The target, an ester cyclase from Aureivirga: MLSKKNKKIVDDFIECIVDSEKHHKLTELLYPDCVSHGTCLGVDDVNTVIEMRSYIEKIHNAFSDFKIEIKDVFGDNDRVCLRFEGEGIHDGNPLFGVPAFNEKVIYDSFNIFKIEDGKIREHWGTSNLYQRMTS

The starting design, a minibinder of 65 residues: MLSKKLKELIEKMIEVRAEDPDKAPTREQFLEMVKDDMSEEDANIEFDAIKLRAKRLKEKREKEQ

Predicted complex (target, then binder):
Amino acid sequence: MLSKKNKKIVDDFIECIVDSEKHHKLTELLYPDCVSHGTCLGVDDVNTVIEMRSYIEKIHNAFSDFKIEIKDVFGDNDRVCLRFEGEGIHDGNPLFGVPAFNEKVIYDSFNIFKIEDGKIREHWGTSNLYQRMTS
Amino acid sequence: MLSKKLKELIEKMIEVRAEDPDKAPTREQFLEMVKDDMSEEDANIEFDAIKLRAKRLKEKREKEQ
């Protein structure tokens, strides 16, 4: 069963990702050493909350009109599963070595969070963002 | 913003601390090393992460022995 507490943590995480004025609040939601596996198409893990905030800032520097629609949220015990659809216009900085091409990108993201003592302890993620940026 | 060079430095610090904490930079030394790269608040959070990561690395190595 997905607890109300764990759902709120994931909802707050999404808010911190989407709203560029709230990225700084990620340090309240994630352990300092929270590892995020697979966030970037087979590149190295994101190994700290500061690295995660930097990664998210890179996304916002690449896309305008960035938004997320939550598609699935469910969980059990200390785990939460999240599927979302992300979208934005790639009109800013290059991202993953792909220069801006000034078109809308729509992608899917699949995430598992391990939550411990009210914070995100560890994360596993994958998305087709790179494929959608290059197709 | 974490540059590739800074990330490599942090990885080296984690390795040194996992082997012998007395040989690794102190919090104060780390804050000075990164003063132009991140705020003091962020540097303290990152140092906390370095300590936790070093502890986990040491535990992993002991488990594999």

Effects on binding were inferred from modelled complexes, so structures and outcomes alike were computed, not measured.

The site centred on a target helix bearing Ile50, Glu51 and Arg53, with Asn47 and Thr48 just before it and Pro32 and Asp33 on a neighbouring loop. The binder laid its third helix across this surface, from Asp42 to Arg56, and also reached it with Leu2, near the start of its chain.

The first step put tyrosine in place of Leu2, a binder loop residue that rested against target Ile50 and Glu51. When this edit was introduced, predicted binding held about steady. The tyrosine touched Glu51 but no longer Ile50, so the larger ring apparently added nothing in this setting. The starting design was retained.

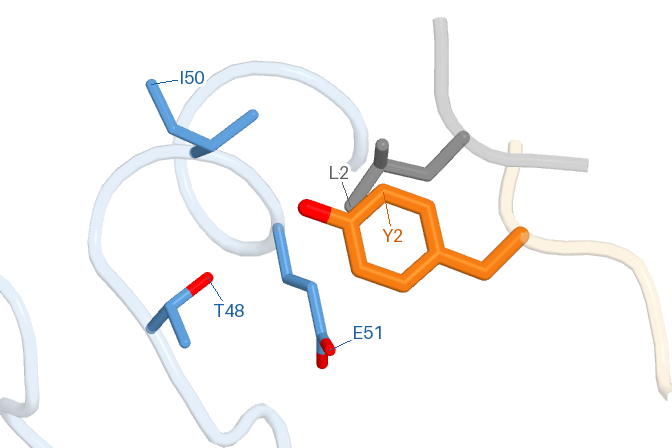
Tyrosine in place of binder Leu2, with the old side chain gray, the new one orange, and target Thr48, Ile50 and Glu51 blue. Only one of the repeated predictions is pictured each time, with dashes for its possible hydrogen bonds; the text goes by what most predictions agree on, which may be fewer bonds.

Next came asparagine in place of Asp20, in a binder loop with no steady contact with the target. What this variant did to predicted binding was essentially nothing, and it was set aside. The asparagine made no lasting contact either, suggesting that the charge here mattered little to recognition.

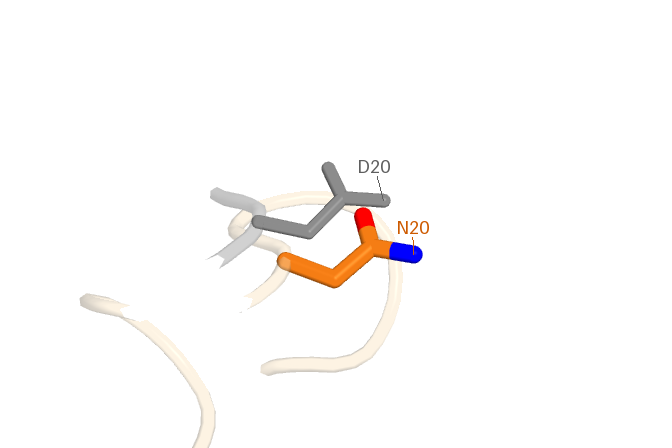
Asparagine in place of binder Asp20, with no target residue close enough to draw.

Binder Glu46, on the third helix, hydrogen-bonded to target Thr48 and lay against Thr48 and Ile50, near the like charge of Glu51. Here is what tryptophan in place of Glu46 did: it lowered predicted affinity sharply. The variant could not be placed reliably on the target and was dropped. Any relief of charge repulsion was probably outweighed by the loss of a well-fitted polar contact.

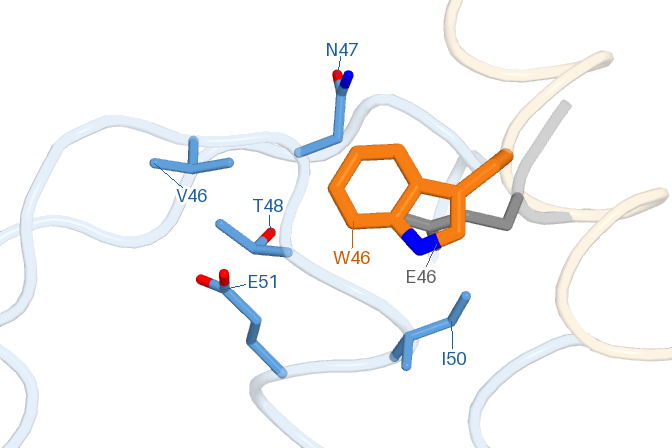
Tryptophan in place of binder Glu46, with target Val46, Asn47, Thr48, Ile50 and Glu51.

One turn along, tyrosine was tried in place of Ala49, whose methyl group nestled among target Pro32, Asp33 and Thr48. Following this edit, the complex was predicted to be far less stable, and no dependable arrangement of the two chains emerged. A space that suited a methyl group likely had no room for an aromatic ring. The alanine stayed.

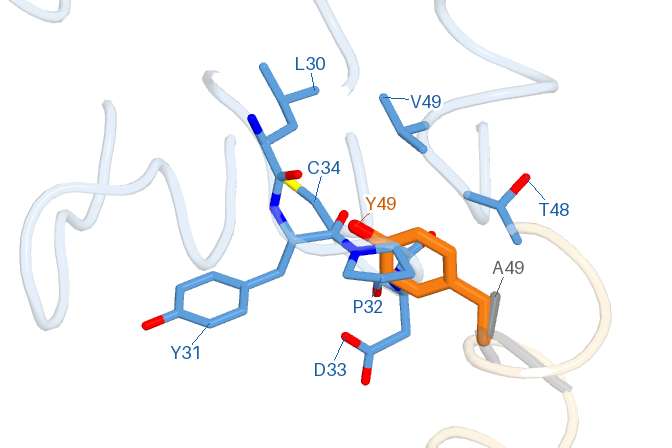
Tyrosine in place of binder Ala49, overlaid on the earlier pose, with target residues including Pro32, Asp33 and Thr48.

The next step put isoleucine in place of Leu2, the binder's loop contact with target Ile50 and Glu51. Put simply, the binder was expected to stick much as before. Isoleucine kept both contacts, as might be expected of so similar a side chain. Binder Lys7 gained a salt bridge to target Glu51 and a hydrogen bond to the backbone of target Asp45, but these brought no evident benefit, and the edit was not kept.

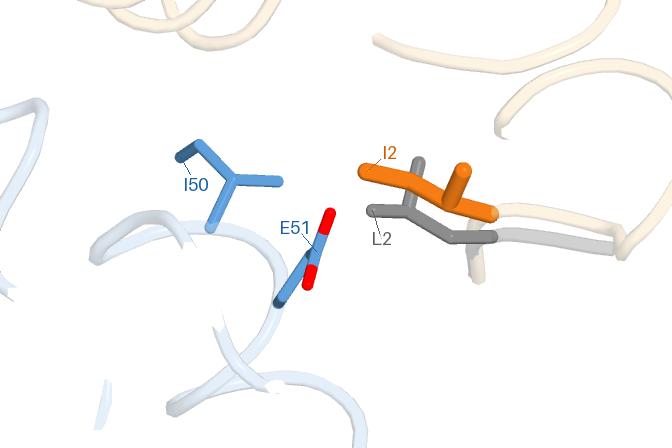
Isoleucine in place of binder Leu2, with target Ile50 and Glu51.

Binder Arg53, on the third helix, leaned against target Asn47. A variant with tryptophan in place of Arg53 was compared with the best design so far, and its predicted binding was judged far better. The indole spread across target Asp33, Val35 and Asn47 and hydrogen-bonded to the Asn47 backbone, while binder Arg56 gained a hydrogen bond to the Asp33 backbone. A broad, rigid ring with its own hydrogen-bond donor seemed to suit this partly polar patch. The edit was carried forward.

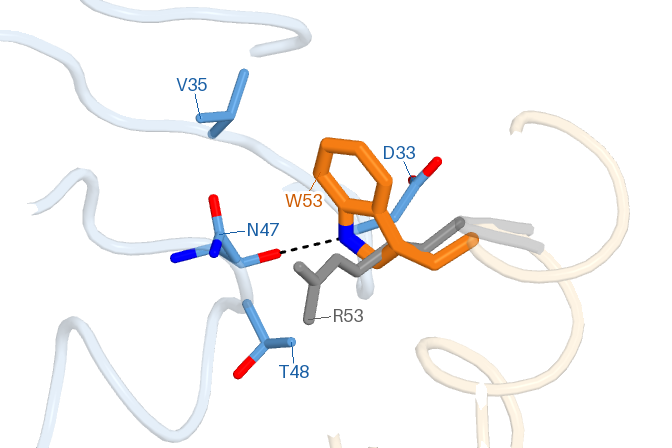
Tryptophan in place of binder Arg53, with target Asp33, Val35, Asn47 and Thr48.

Proline was then tried in place of Glu46, the binder residue that bonded to target Thr48 and touched Ile50. When it was introduced into the best design so far, predicted binding declined steeply, leaving the binder's position uncertain. Proline may have distorted the helix, although the similar result with tryptophan pointed to a shared cause in the loss of the glutamate's contacts. The edit was discarded.

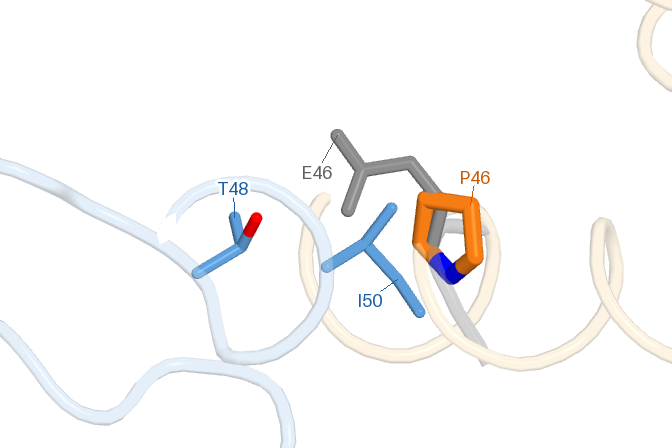
Proline in place of binder Glu46, overlaid on the earlier pose, with target Thr48 and Ile50.

Binder Asp42, early in the third helix, touched target Ile50 and formed a salt bridge with target Arg53. What serine in place of Asp42 did to predicted binding was reduce it greatly. The model gave no trustworthy placement from which to read contacts, but a short, neutral serine could not have supplied the salt bridge, which was plausibly an anchor. The aspartate was retained.

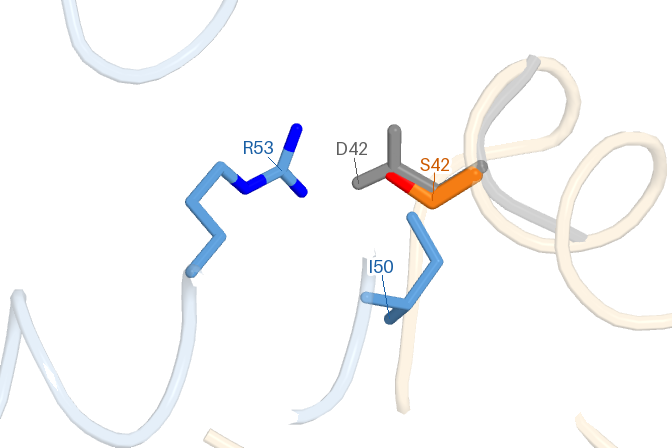
Serine in place of binder Asp42, overlaid on the earlier pose, with target Ile50 and Arg53.

Serine in place of Trp53 exchanged the binder ring that covered target Asp33, Val35 and Asn47 for a small polar group. Its effect was to lower predicted affinity. The serine hydrogen-bonded to Asp33 but lost the ring's contacts. Elsewhere, binder Leu52 and Arg56 met target Tyr31 and Arg121, while binder Leu2, Lys7 and Ile45 parted from target Ile50, Glu51 and Thr27, respectively. The new bond apparently could not replace broad packing, and tryptophan stayed.

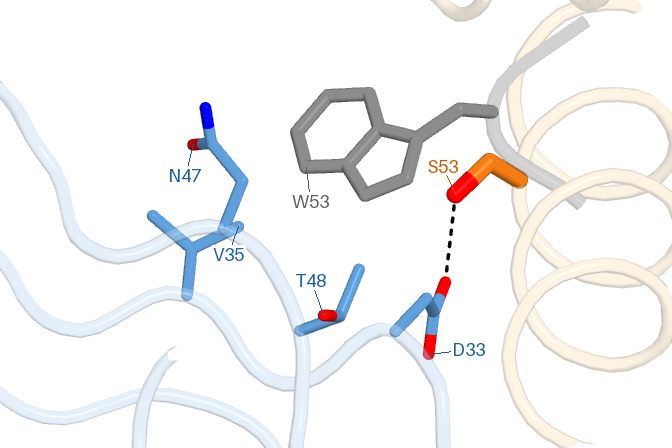
Serine in place of binder Trp53, with target Asp33, Val35, Asn47 and Thr48.

On the binder's first helix, phenylalanine was put in place of Lys7, which at this stage lay against target Glu51. Following the edit, the modelled complex was much less stable and had no well-defined geometry. A flexible, positively charged side chain probably suited this acidic neighbourhood better than a bulky nonpolar ring did. The edit was dropped.

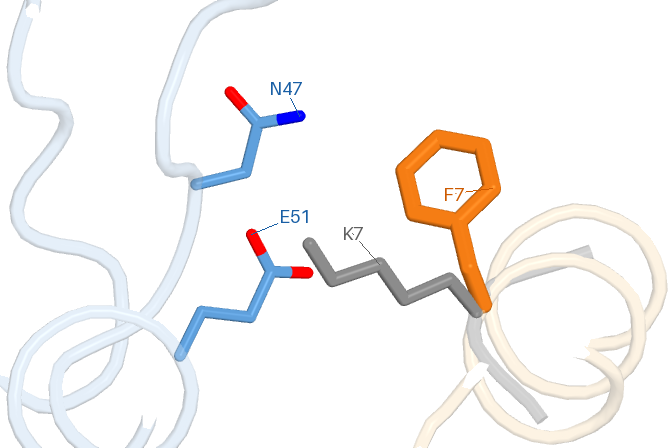
Phenylalanine in place of binder Lys7, overlaid on the earlier pose, with target Asn47 and Glu51.

Tyrosine in place of Leu2 was tried again, now in the binder carrying Trp53, where the leucine still touched target Ile50 and Glu51. In short, the binder was predicted to stick more tightly, and the edit was carried forward. This time tyrosine kept both contacts, reached target Ser54 and hydrogen-bonded to the Glu51 backbone. Binder Met1 bonded through its backbone to Ser54 and met target Tyr55, although binder Asp48 left target Pro32. Trp53 may have shifted the binder enough for its amino terminus to settle along the target helix.

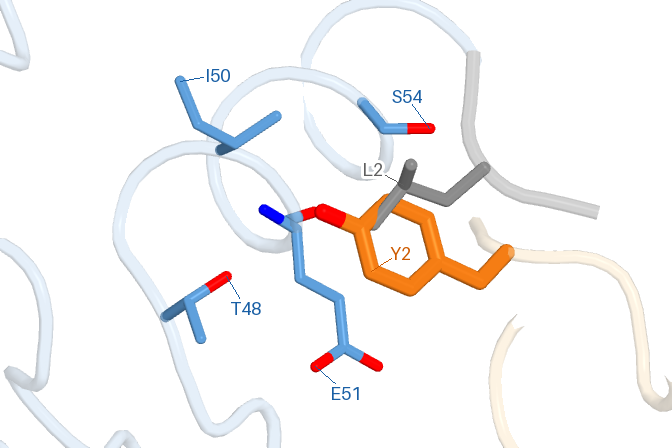
Tyrosine in place of binder Leu2, with target Thr48, Ile50, Glu51 and Ser54.

Binder Asp37, on the second helix, had no persistent contact with the target. The variant with glutamate in place of Asp37 was weighed against the best design so far, and its predicted binding was judged about equivalent. The glutamate also stayed clear of the target, so a longer side chain of the same charge presumably changed little. It was not adopted.

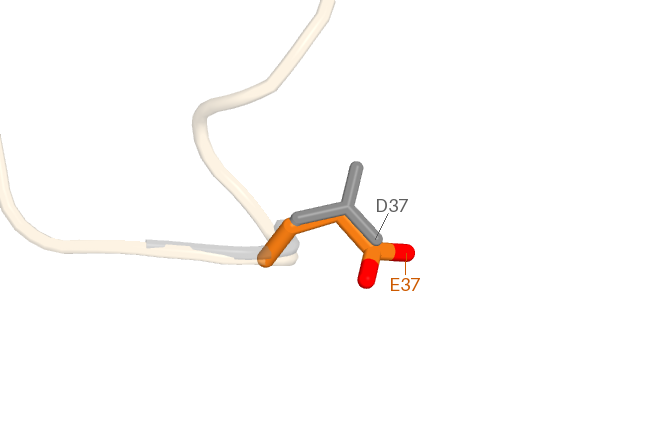
Glutamate in place of binder Asp37, with no target residue near enough to show.

The same exchange followed on the third helix, with glutamate in place of Asp42, the binder's partner for target Ile50 and Arg53. When it was introduced, predicted binding fell sharply. The salt bridge survived, and the glutamate packed against both residues, but its charge now lay near target Glu57, and binder Lys7 lost touch with target Glu51. Taken with the serine result, this suggested that the position needed both a negative charge and a short reach. Aspartate was kept.

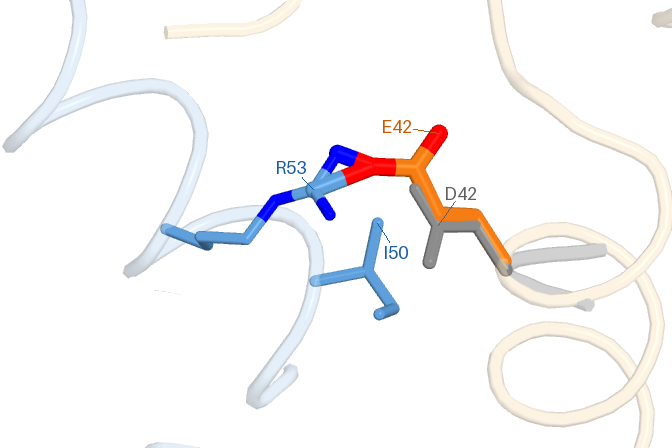
Glutamate in place of binder Asp42, with target Ile50 and Arg53.

Asparagine was next put in place of Trp53, the binder residue spanning target Asp33, Val35 and Asn47. What this variant did to modelled binding was reduce it. Asparagine preserved the hydrogen bond to the Asn47 backbone but not the packing, and binder Ile45 drew away from target Thr27. As with serine, a hydrogen bond alone seemed a poor substitute for the indole's surface, and the edit was rejected.

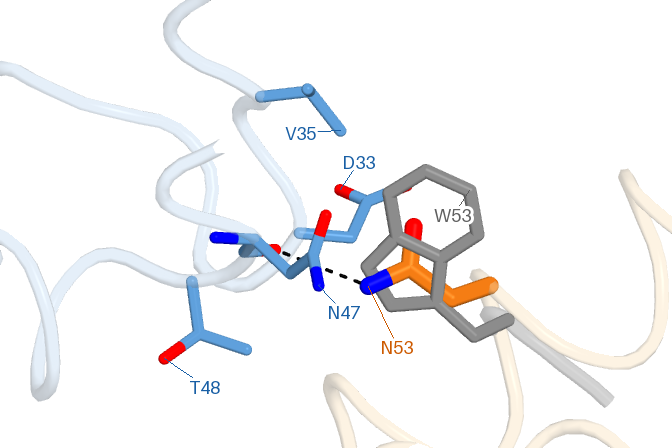
Asparagine in place of binder Trp53, with target Asp33, Val35, Asn47 and Thr48.

Valine in place of Ile14 shortened a side chain on the binder's first helix that made no steady contact with the target. Here is what it did: it raised predicted affinity, and it was carried forward. Valine did not engage the target either. Binder Leu52 gained contact with target Pro32, while binder Lys7 lost its packing against target Glu51, and binder Trp53 its packing against target Asp33 and Val35. These contacts did not explain the gain; a subtle adjustment within the binder was one possibility.

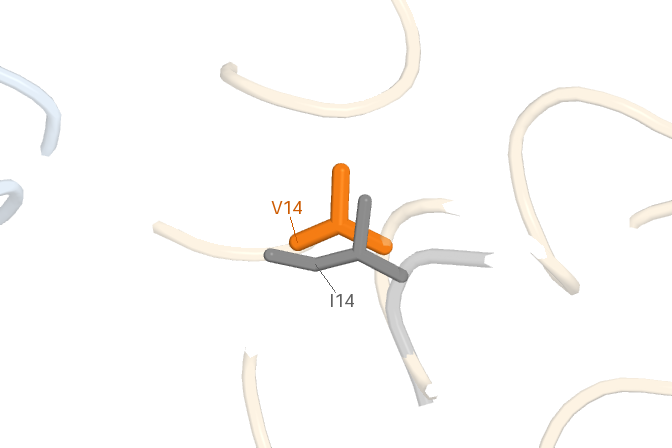
Valine in place of binder Ile14, with no target residue within drawing range.

Arginine was then tried in place of Lys58, late in the binder's third helix and without a regular partner on the target. Following this edit, the complex was computed to be about equally stable. Arginine found no partner either, and trading one positive side chain for another there probably went unfelt at the interface. The lysine remained.

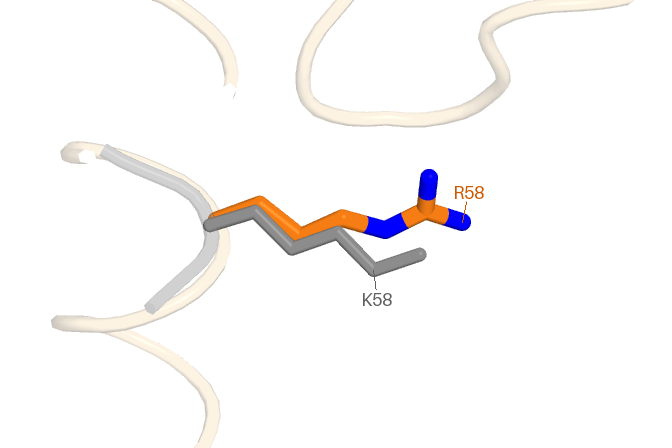
Arginine in place of binder Lys58, with no target residue close enough to draw.

Glutamate in place of Asp37 returned, now in the binder carrying Val14, where the aspartate still lacked any lasting target contact. Put simply, the binder was expected to hold on about as tightly as before. Glutamate again formed no steady contact, consistent with a position that contributed little to recognition, and the best design so far was unchanged.

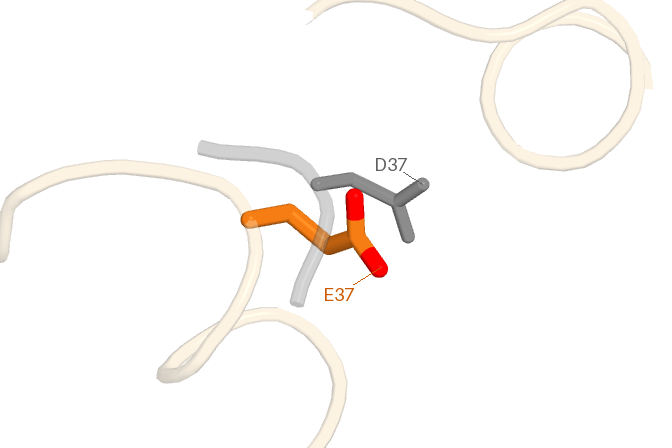
Glutamate in place of binder Asp37, with no target residue near enough to appear.

Binder Ile45, on the third helix, by now rested only against target Ile50. A variant with tyrosine in place of Ile45 was assessed, and its predicted binding was judged far worse. The ring touched target Thr27, Pro32, Val49 and Ile50, and binder Tyr2, Lys7 and Trp53 also gained contacts. However, binder Met1 lost its hydrogen bonding to target Ser54 and its packing against target Lys58. The added bulk may have tilted the binder and loosened its amino terminus. The edit was not kept.

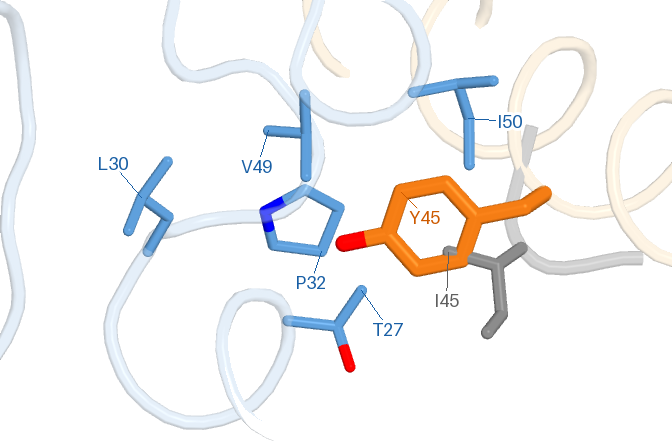
Tyrosine in place of binder Ile45, with target Thr27, Leu30, Pro32, Val49 and Ile50.

Phenylalanine was put in place of Arg56, a third-helix binder residue that held target Asp33 by a salt bridge and a hydrogen bond to its backbone, while lying near the like charge of target Arg121. When this edit was introduced, predicted binding declined greatly, and the binder had no reliable seat on the target. The bonds to Asp33, which phenylalanine could not make, likely outweighed any repulsion from Arg121. Arginine stayed.

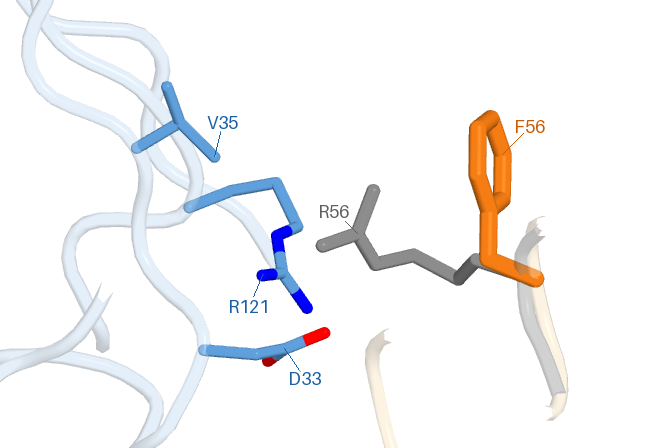
Phenylalanine in place of binder Arg56, overlaid on the earlier pose, with target Asp33, Val35 and Arg121.

The best design overall carried tryptophan in place of Arg53, tyrosine in place of Leu2 and valine in place of Ile14. Its interface was modelled with confidence, and it was predicted to bind far better than the starting design.

Its sequence: MYSKKLKELIEKMVEVRAEDPDKAPTREQFLEMVKDDMSEEDANIEFDAIKLWAKRLKEKREKEQ

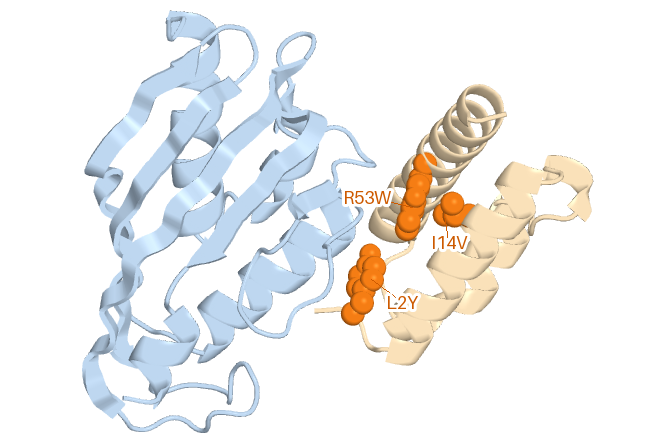
The whole final complex, with the target pale blue, the binder pale orange and the side chains that differ from the start as orange spheres.

The predictions favored a binder that surrounded target Ile50, using Tyr2, Asp42, Ile45 and Glu46, and secured its main helix with a salt bridge near each end: binder Asp42 to target Arg53, and binder Arg56 to target Asp33. Between these, they favored glutamate at binder position 46 to bond with target Thr48, and a small Ala49 beside Leu52 against target Pro32 and Asp33. Tryptophan was the best residue tried at binder position 53, although in the final model it touched only target Asn47.

Outside that helix, the predictions favored binder Lys7 facing target Glu51 and, once Trp53 was present, Tyr2, with binder Met1 lying against target Ser54, Tyr55, Lys58 and Phe96. Binder Val14 helped for reasons the contacts left unclear. They disfavored the aromatic replacements tried at binder positions 7, 45, 46, 49 and 56, proline at 46, small polar residues at 53, and either serine or the longer glutamate at 42. On this surface, predicted binding appeared to depend more on matching the size and charge of each side chain to its place than on adding contacts.